# A nanobody against an SbtR-like C-terminal domain: successive mutations and their predicted effects

The most distinctive residue of the site considered here is a tryptophan, a broad aromatic surface carried on a helix of the target. A methionine comes just before it in the sequence and an arginine follows four residues later, so greasy and positively charged surface lie close together. The target is the SbtR-like C-terminal domain of a transcriptional regulator from Streptosporangiales, and the binder is a nanobody of 121 residues. No laboratory binding data inform this account: every structure and every effect in it was computed, and whether any of these designs truly binds is unknown.

Target sequence: MERGVEAAEAGLAEADPWAGLELYIRTCVGFRSGALAPVAGTIEVTDEMWRTARRATELADRLISRAREAGVLRSDATTLDVSLLMEQFSRPAPGTPGPEDQHVTQRLLVIALDGLRAPGTSELPGEPPNLEWY

Starting nanobody: QVQLQESGGGLVQAGGSLRLSCAASGRTSRIDAVGWFRQAPGKEREFVAAIDWRGGSTNYADSVKGRFTISRDNAKNTVYLQMNSLKPEDTAVYYCAAPRLFASGVAKEYWGQGTQVTVSS

Structure prediction before any mutation:
Amino acid sequence: MERGVEAAEAGLAEADPWAGLELYIRTCVGFRSGALAPVAGTIEVTDEMWRTARRATELADRLISRAREAGVLRSDATTLDVSLLMEQFSRPAPGTPGPEDQHVTQRLLVIALDGLRAPGTSELPGEPPNLEWY
Amino acid sequence: QVQLQESGGGLVQAGGSLRLSCAASGRTSRIDAVGWFRQAPGKEREFVAAIDWRGGSTNYADSVKGRFTISRDNAKNTVYLQMNSLKPEDTAVYYCAAPRLFASGVAKEYWGQGTQVTVSS
Repeated sequence: MERGVEAAEAGLAEADPWAGLELYIRTCVGFRSGALAPVAGTIEVTDEMWRTARRATELADRLISRAREAGVLRSDATTLDVSLLMEQFSRPAPGTPGPEDQHVTQRLLVIALDGLRAPGTSELPGEPPNLEWY
Repeated sequence: QVQLQESGGGLVQAGGSLRLSCAASGRTSRIDAVGWFRQAPGKEREFVAAIDWRGGSTNYADSVKGRFTISRDNAKNTVYLQMNSLKPEDTAVYYCAAPRLFASGVAKEYWGQGTQVTVSS
């Protein structure tokens, strides 16, 4: 949770909106590719968890809005699109990730970042993901 | 989408007990925790207790430790708050809430509509 806030703050400190967004995405994916995946079926439930999650959401929205308004992020991508995309890179792998897993992750991440960059090549199908679905 | 519905509120004498329920429906596999919050008139909403949706670990505000117990019935997708030794200062609207946490730490928060608890002296 706090790592997501720190990553978003670092991204917002970047003057270039795309560089800031890219730093945010790479940093968040990097957290999740480490060997210390959360223990399945448990989380630490505290009153701070709610405040930290709200802050992370606010900062992520600022990063996305800044990049869209600057015309560097495709106009049809939303904060939730980006968050869901990052989840795909954060799925746990069996065992400890090897060097080949990191290599593949980096290649796929570049492809994903290129796909987010304005202008998009293909129209995204349907409406953006809705927070109420999740 | 997830819907949360509180029940079990009411009027009770000081020293008495109530059990609140929070029934979750919809895509409940997407929530990570359920918490109870309360808001007394003229005060900020405050944390009461929370339970991990899957693992069952719990946490309580200091003001309710030893008096309140949070629990979960997995089969019914329901979280309970057993409130014993109630005091007039426990009077509030009680809300249940559930976060859905994304990889980035971003969350969607689901909230119930609230249930009134009134403790008379």

Residues are numbered sequentially along each chain as shown. The tryptophan is the target's W50, with M49 before it and R54 after it. Elsewhere the site offers hydrophobic residues, such as L84, M86 and L131, and the acids E87 and E132. The nanobody can meet this surface with its three variable loops, CDR1, CDR2 and CDR3. In each round, mutations were made to the best design so far, called the reference. The first reference was the starting nanobody, for which modelling gave no dependable placement on the target.

## Round 1: D to I at position 32 and A to V at position 97

D32 in CDR1 was changed to isoleucine, and A97 at the start of CDR3 to valine. The pair was predicted to be neutral, and the reference was kept. The first mutation exchanged a negative charge for a greasy side chain, while the second only enlarged a small hydrophobic one. Neither version could be placed reliably on the target, so contacts cannot explain the result.

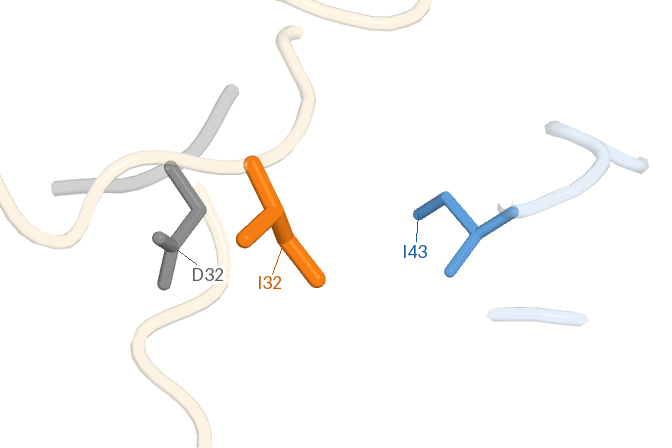
D to I at position 32, with the old side chain in gray, the new one in orange and the target's I43 in blue. Each close-up shows one of several predicted models, with close polar atoms joined by dashes; the text counts only contacts that most of the models share.

## Round 2: F to H at position 102

F102, in the middle of CDR3, was replaced by histidine. The mutant was predicted to bind worse than the reference, which therefore stood. Histidine keeps an aromatic ring but is much more polar than phenylalanine. The likely reason is that this position favors a greasy side chain, although without a reliable placement no lost contact can be named.

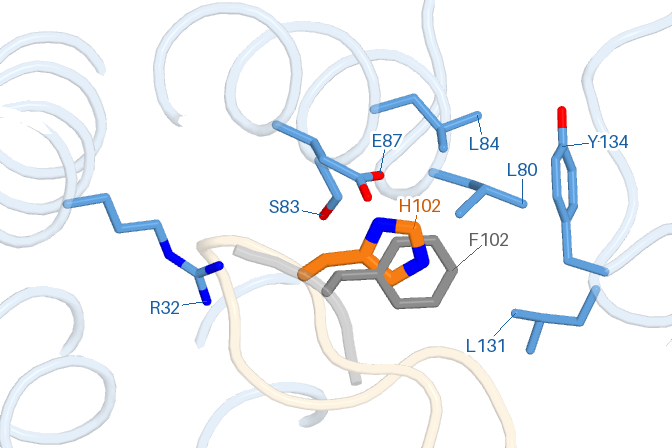
F to H at position 102, shown with the target's R32, L80, S83, L84, E87, L131 and Y134.

## Round 3: K to R at position 108

K108, late in CDR3, became arginine. This was predicted to be harmless, with no gain that would displace the reference. Lysine and arginine are both long and positively charged, so the preserved charge may be why little changed. The model showed no settled contacts on either side of the comparison.

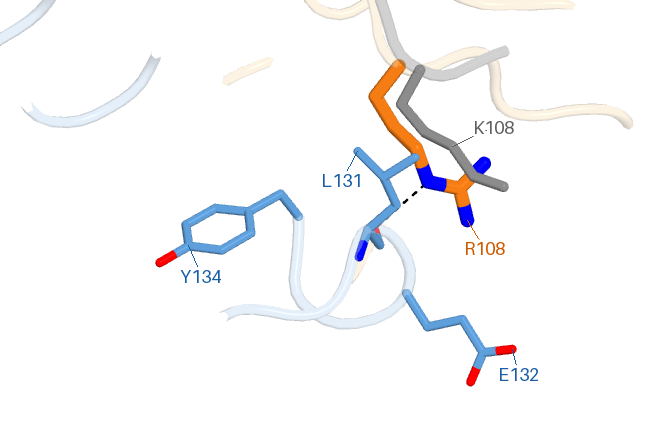
K to R at position 108, shown with the target's L131, E132 and Y134.

## Round 4: G to H at position 55 and G to K at position 105

Two glycines were replaced together: G55 in CDR2 by histidine and G105 in CDR3 by lysine. The double mutant was predicted to be harmful, and neither change was carried forward. Each put a sizeable side chain where there had been none, and lysine also brought a positive charge. Added bulk is a plausible cause, but this round cannot say which position was responsible.

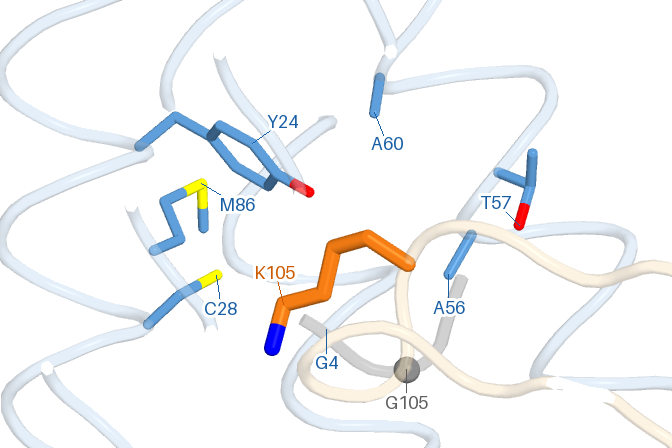
G to K at position 105, shown with the target's G4, Y24, C28, A56, T57, A60 and M86.

## Round 5: S to T at position 57

S57 in CDR2 was changed to threonine. The prediction was neutral, and the reference remained as it was. Threonine keeps the hydroxyl group of serine and adds one methyl group, so a small effect is unsurprising. No dependable contact was available to test that reading.

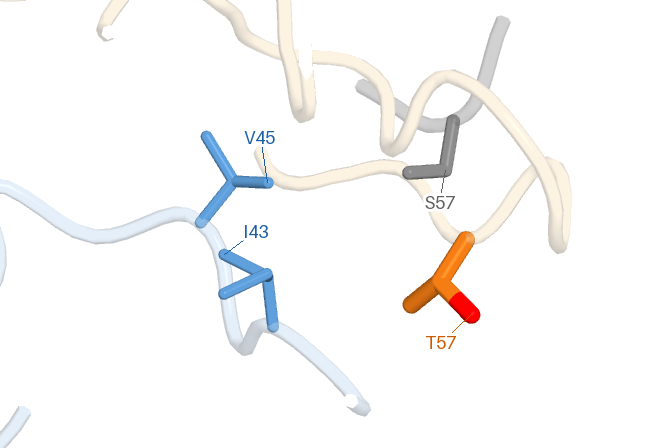
S to T at position 57, shown with the target's I43 and V45.

## Round 6: G to N at position 55

Position 55 was revisited alone, with asparagine in place of glycine. The mutation was predicted to be harmless, and the glycine was retained in the reference. A polar side chain was thus tolerated here, which suggests that glycine is not strictly required. It does not clear histidine, which was tried only alongside the lysine at position 105.

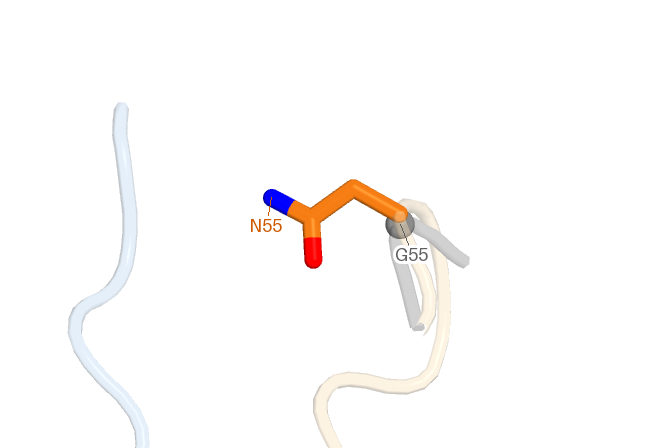
G to N at position 55, with the old binder laid onto the new pose and no target residue close enough to be drawn.

## Round 7: F to N at position 102

F102 was mutated again, this time to asparagine. The change was predicted to be deleterious, and phenylalanine stayed in place. Asparagine is smaller than phenylalanine, polar and not aromatic. Histidine had also fared worse, and what the two replacements share is polarity, which strengthens the inference that this part of CDR3 favors a hydrophobic residue.

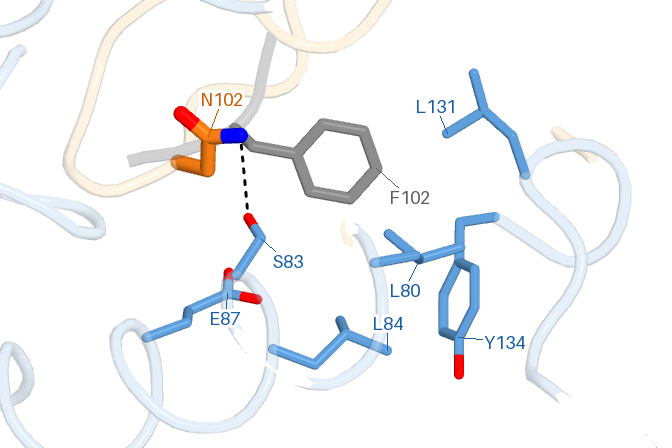
F to N at position 102, shown with the target's L80, S83, L84, E87, L131 and Y134.

## Round 8: A to V at position 50 and D to R at position 52

In CDR2, A50 was changed to valine and D52 to arginine. Together they were predicted to be neutral, so neither entered the reference. The second mutation reversed a charge, which might have been expected to matter if D52 faced a charged partner. With no trustworthy placement, the model leaves the lack of effect unexplained.

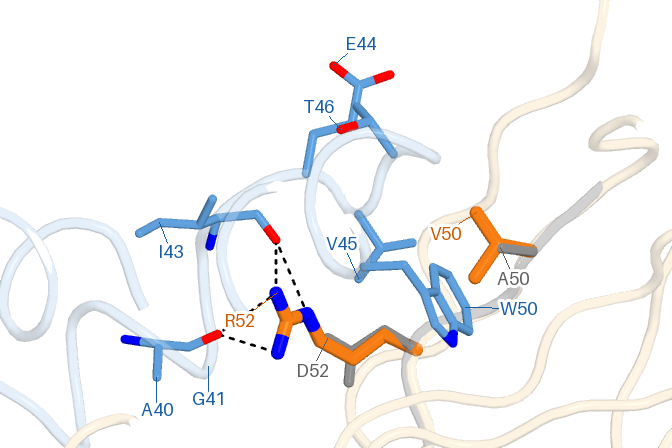
A to V at position 50 and D to R at position 52, with the old binder laid onto the new pose and the target's A40, G41, I43, E44, V45, T46 and W50 drawn.

## Round 9: D to Y at position 32 and E to N at position 109

D32 in CDR1 became tyrosine and E109, near the end of CDR3, became asparagine. The pair was predicted to bind about as well as the reference, which was left unchanged. Both mutations removed a negative charge. Neither nanobody had a dependable placement, so this round could not show whether either acid had a partner on the target.

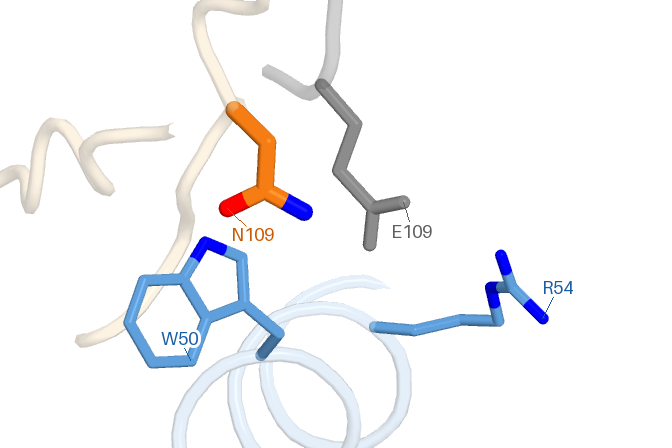
E to N at position 109, shown with the target's W50 and R54.

## Round 10: P to I at position 99 and A to G at position 107

Both mutations lay in CDR3: P99 was changed to isoleucine and A107 to glycine. The double mutant was predicted to bind far better, and it became the new reference. It was also placed on the target with confidence. I99 sat against the target's M49 and W50, while the backbone of G107 formed a hydrogen bond with T57. A greasy isoleucine suits that methionine and tryptophan, but the two mutations came together, so the gain cannot be assigned to either.

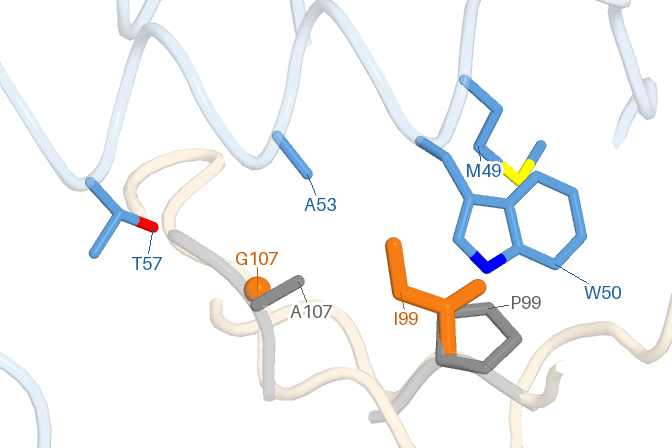
P to I at position 99 and A to G at position 107, shown with the target's M49, W50, A53 and T57.

## Round 11: D to T at position 52 and G to A at position 107

D52 in CDR2 was changed to threonine, and position 107 was returned to alanine. Overall this was predicted to be neutral, and the reference kept D52 and G107. The side chain of D52 had bonded to the backbone of the target's I43 and rested against that residue; T52 leaned on V45 instead. The backbone hydrogen bond from position 107 to T57 survived the return to alanine. In CDR3, A103 gained contact with M86 and E87, and S104 a hydrogen bond with S83. Glycine at 107 therefore looks dispensable, though an effect of D52T could have masked a small cost.

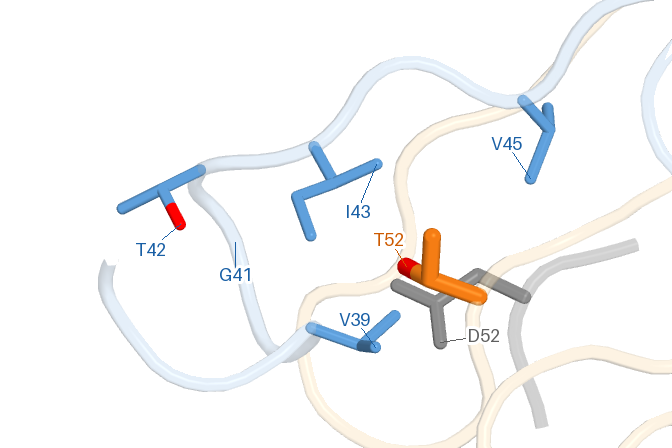
D to T at position 52, shown with the target's V39, G41, T42, I43 and V45.

## Round 12: D to N at position 32 and I to V at position 51

D32 in CDR1 became asparagine, and I51 in CDR2 became valine. The pair was predicted to be harmless, and the reference did not change. D32 had only grazed the target's I43, whereas N32 lay more firmly against it. Position 51 made the same slight contact with V45 before and after. Both sites appear to be at the margin of the interface, which fits the small effect.

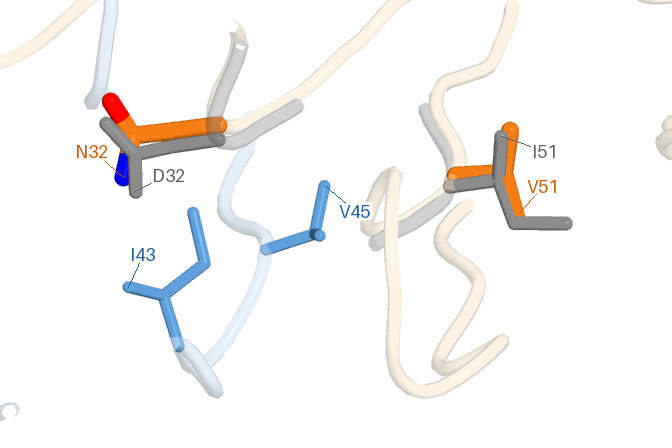
D to N at position 32 and I to V at position 51, shown with the target's I43 and V45.

## Round 13: V to I at position 34 and F to L at position 102

V34 in CDR1 was changed to isoleucine and F102 in CDR3 to leucine. Their combined effect was predicted to be neutral, so valine and phenylalanine stayed. I34 lost a slight contact with the target's W50. F102 had packed against L80 and L84, and L102 still met L84, along with S83. Since leucine is hydrophobic but not aromatic, greasiness probably matters more at 102 than a ring does.

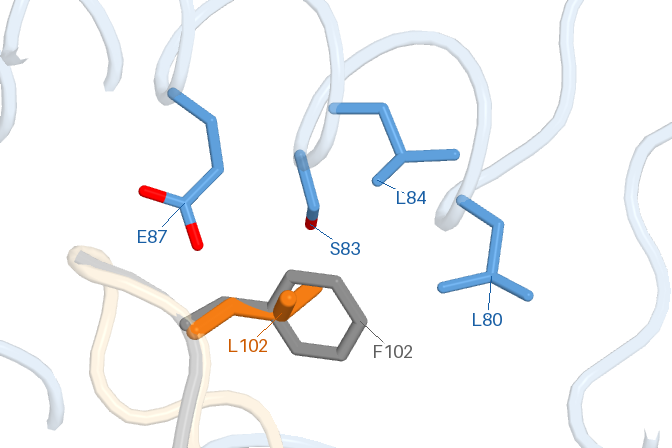
F to L at position 102, shown with the target's L80, S83, L84 and E87.

## Round 14: G to D at position 55

G55 in CDR2 was mutated to aspartate. The model predicted a neutral effect, and glycine was kept. G55 had made only a faint contact with the target's G41, and D55 made none that lasted. Nearby, D52 gave up its bond to the backbone of I43 and moved onto V45, while A50 left W50. A33 and F47 gained contacts with V45 and T46 respectively. These gains and losses may have offset one another.

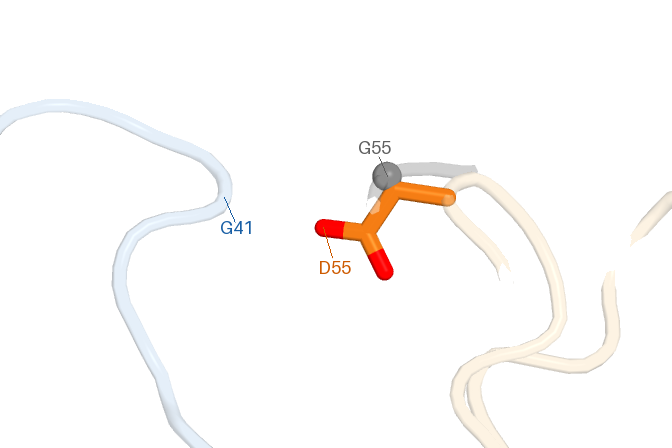
G to D at position 55, shown with the target's G41.

## Round 15: I to W at position 51

I51 in CDR2 was replaced by tryptophan. This was predicted to be beneficial, and W51 joined the reference. The new side chain did not itself hold on to the target; even the slight touch on V45 disappeared. The new contacts arose in CDR3, where A103 met M86 and S104 bonded to S83 through its side chain and to Y24 through its backbone. The contacts with M86 and S83 had also appeared in round 11 without any predicted gain, so they do not explain the improvement by themselves.

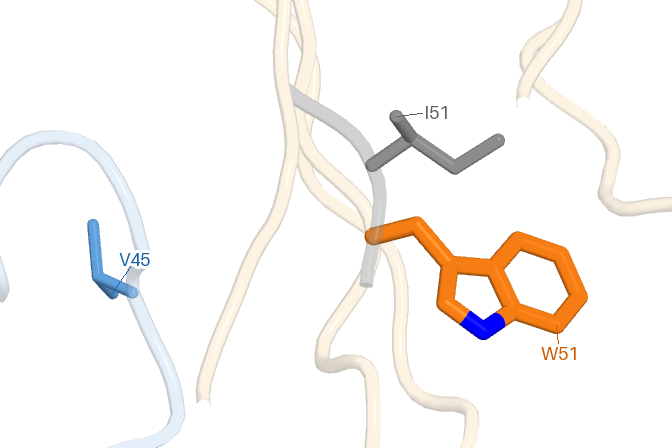
I to W at position 51, shown with the target's V45.

## Round 16: G to A at position 35 and L to V at position 101

G35 in CDR1 became alanine, and L101 in CDR3 became valine. The double mutant was predicted to bind better, and both mutations were carried forward. A35 turned a slight contact with the target's W50 into a fuller one, as its added methyl group would allow. Position 101 moved from M49 to M1, remaining on hydrophobic surface. R45 of the nanobody also came close to R54, a pairing of like charges that would not be expected to help. The benefit belongs to the pair, since neither mutation was tested alone.

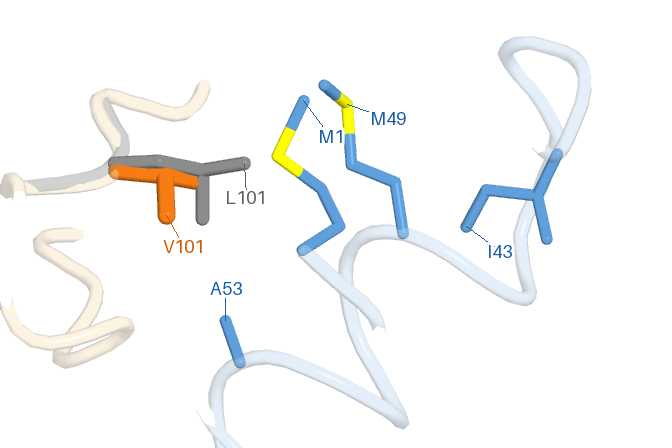
L to V at position 101, shown with the target's M1, I43, M49 and A53.

## Round 17: E to N at position 109

E109 in CDR3 was mutated to asparagine once more, now without a partner. The mutant was predicted to bind far worse, and glutamate was kept. E109 had packed against the target's W50 and R54 and formed a salt bridge with R54. N109 kept W50, even adding a hydrogen bond to it, but lost R54. The backbone bond from G107 to T57 also disappeared, and R30 came near the target's R91, another like charge. Loss of the negative charge facing R54 is the likeliest main cause.

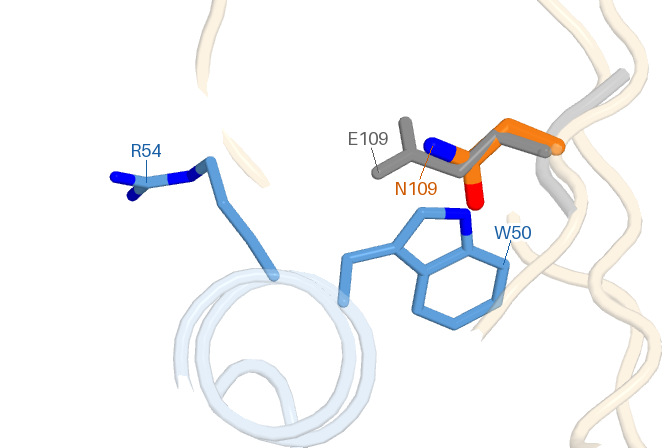
E to N at position 109, shown with the target's W50 and R54.

## The final design

The best design overall was the reference from round 16. It differed from the starting nanobody by G35A, I51W, P99I, L101V and A107G, and was predicted to bind far better.

Final nanobody: QVQLQESGGGLVQAGGSLRLSCAASGRTSRIDAVAWFRQAPGKEREFVAAWDWRGGSTNYADSVKGRFTISRDNAKNTVYLQMNSLKPEDTAVYYCAAIRVFASGVGKEYWGQGTQVTVSS

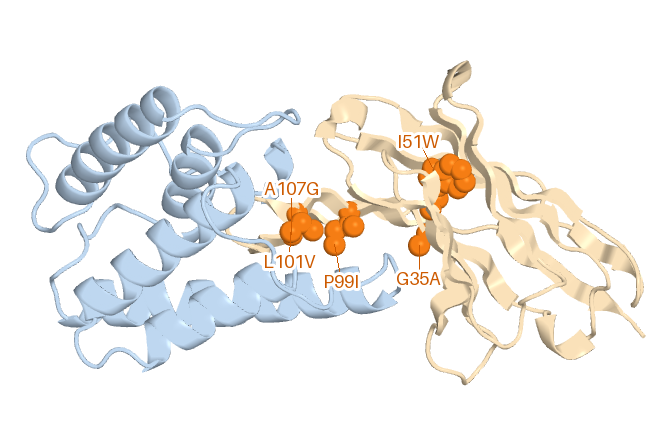
The whole final complex, with the target in pale blue, the binder in pale orange and the side chains that differ from the start as orange spheres.

## What this target wants from a binder

The predictions favor a CDR3 that carries most of the interface, with support from CDR1 and CDR2. At its center lies the target's W50, which in the final model was met by A33, A35, A97, I99, E109 and others. Small or greasy side chains suit this surface. Isoleucine at 99 and alanine at 35 are reasonable choices, although each arrived with a second mutation.

The clearest single requirement is an acid at position 109, opposite R54. Its removal seemed harmless in round 9, alongside D32Y and before any reliable placement existed, but was very costly once the interface was defined. Position 102 wants a hydrophobic side chain for the surface around L84 and L131: phenylalanine served well and leucine was tolerated, while histidine and asparagine were not. Positive charge belongs near the target's acids. R100 paired with E87 and K108 with E132; arginine was an acceptable substitute at 108, while position 100 was never varied.

Tryptophan at 51 is favored for reasons the contacts do not reveal. Valine at 101 carries only shared credit. Positions 32, 52, 55 and 57 tolerated several changes and look like poor places to seek large gains, though many of those tests preceded a dependable placement.

The predictions advise against polar residues at 102 and against neutralizing E109. Large side chains at 105 deserve caution, since lysine there was tried only with histidine at 55. New positive charge near R54 is also best avoided on general grounds, although no round tested that directly.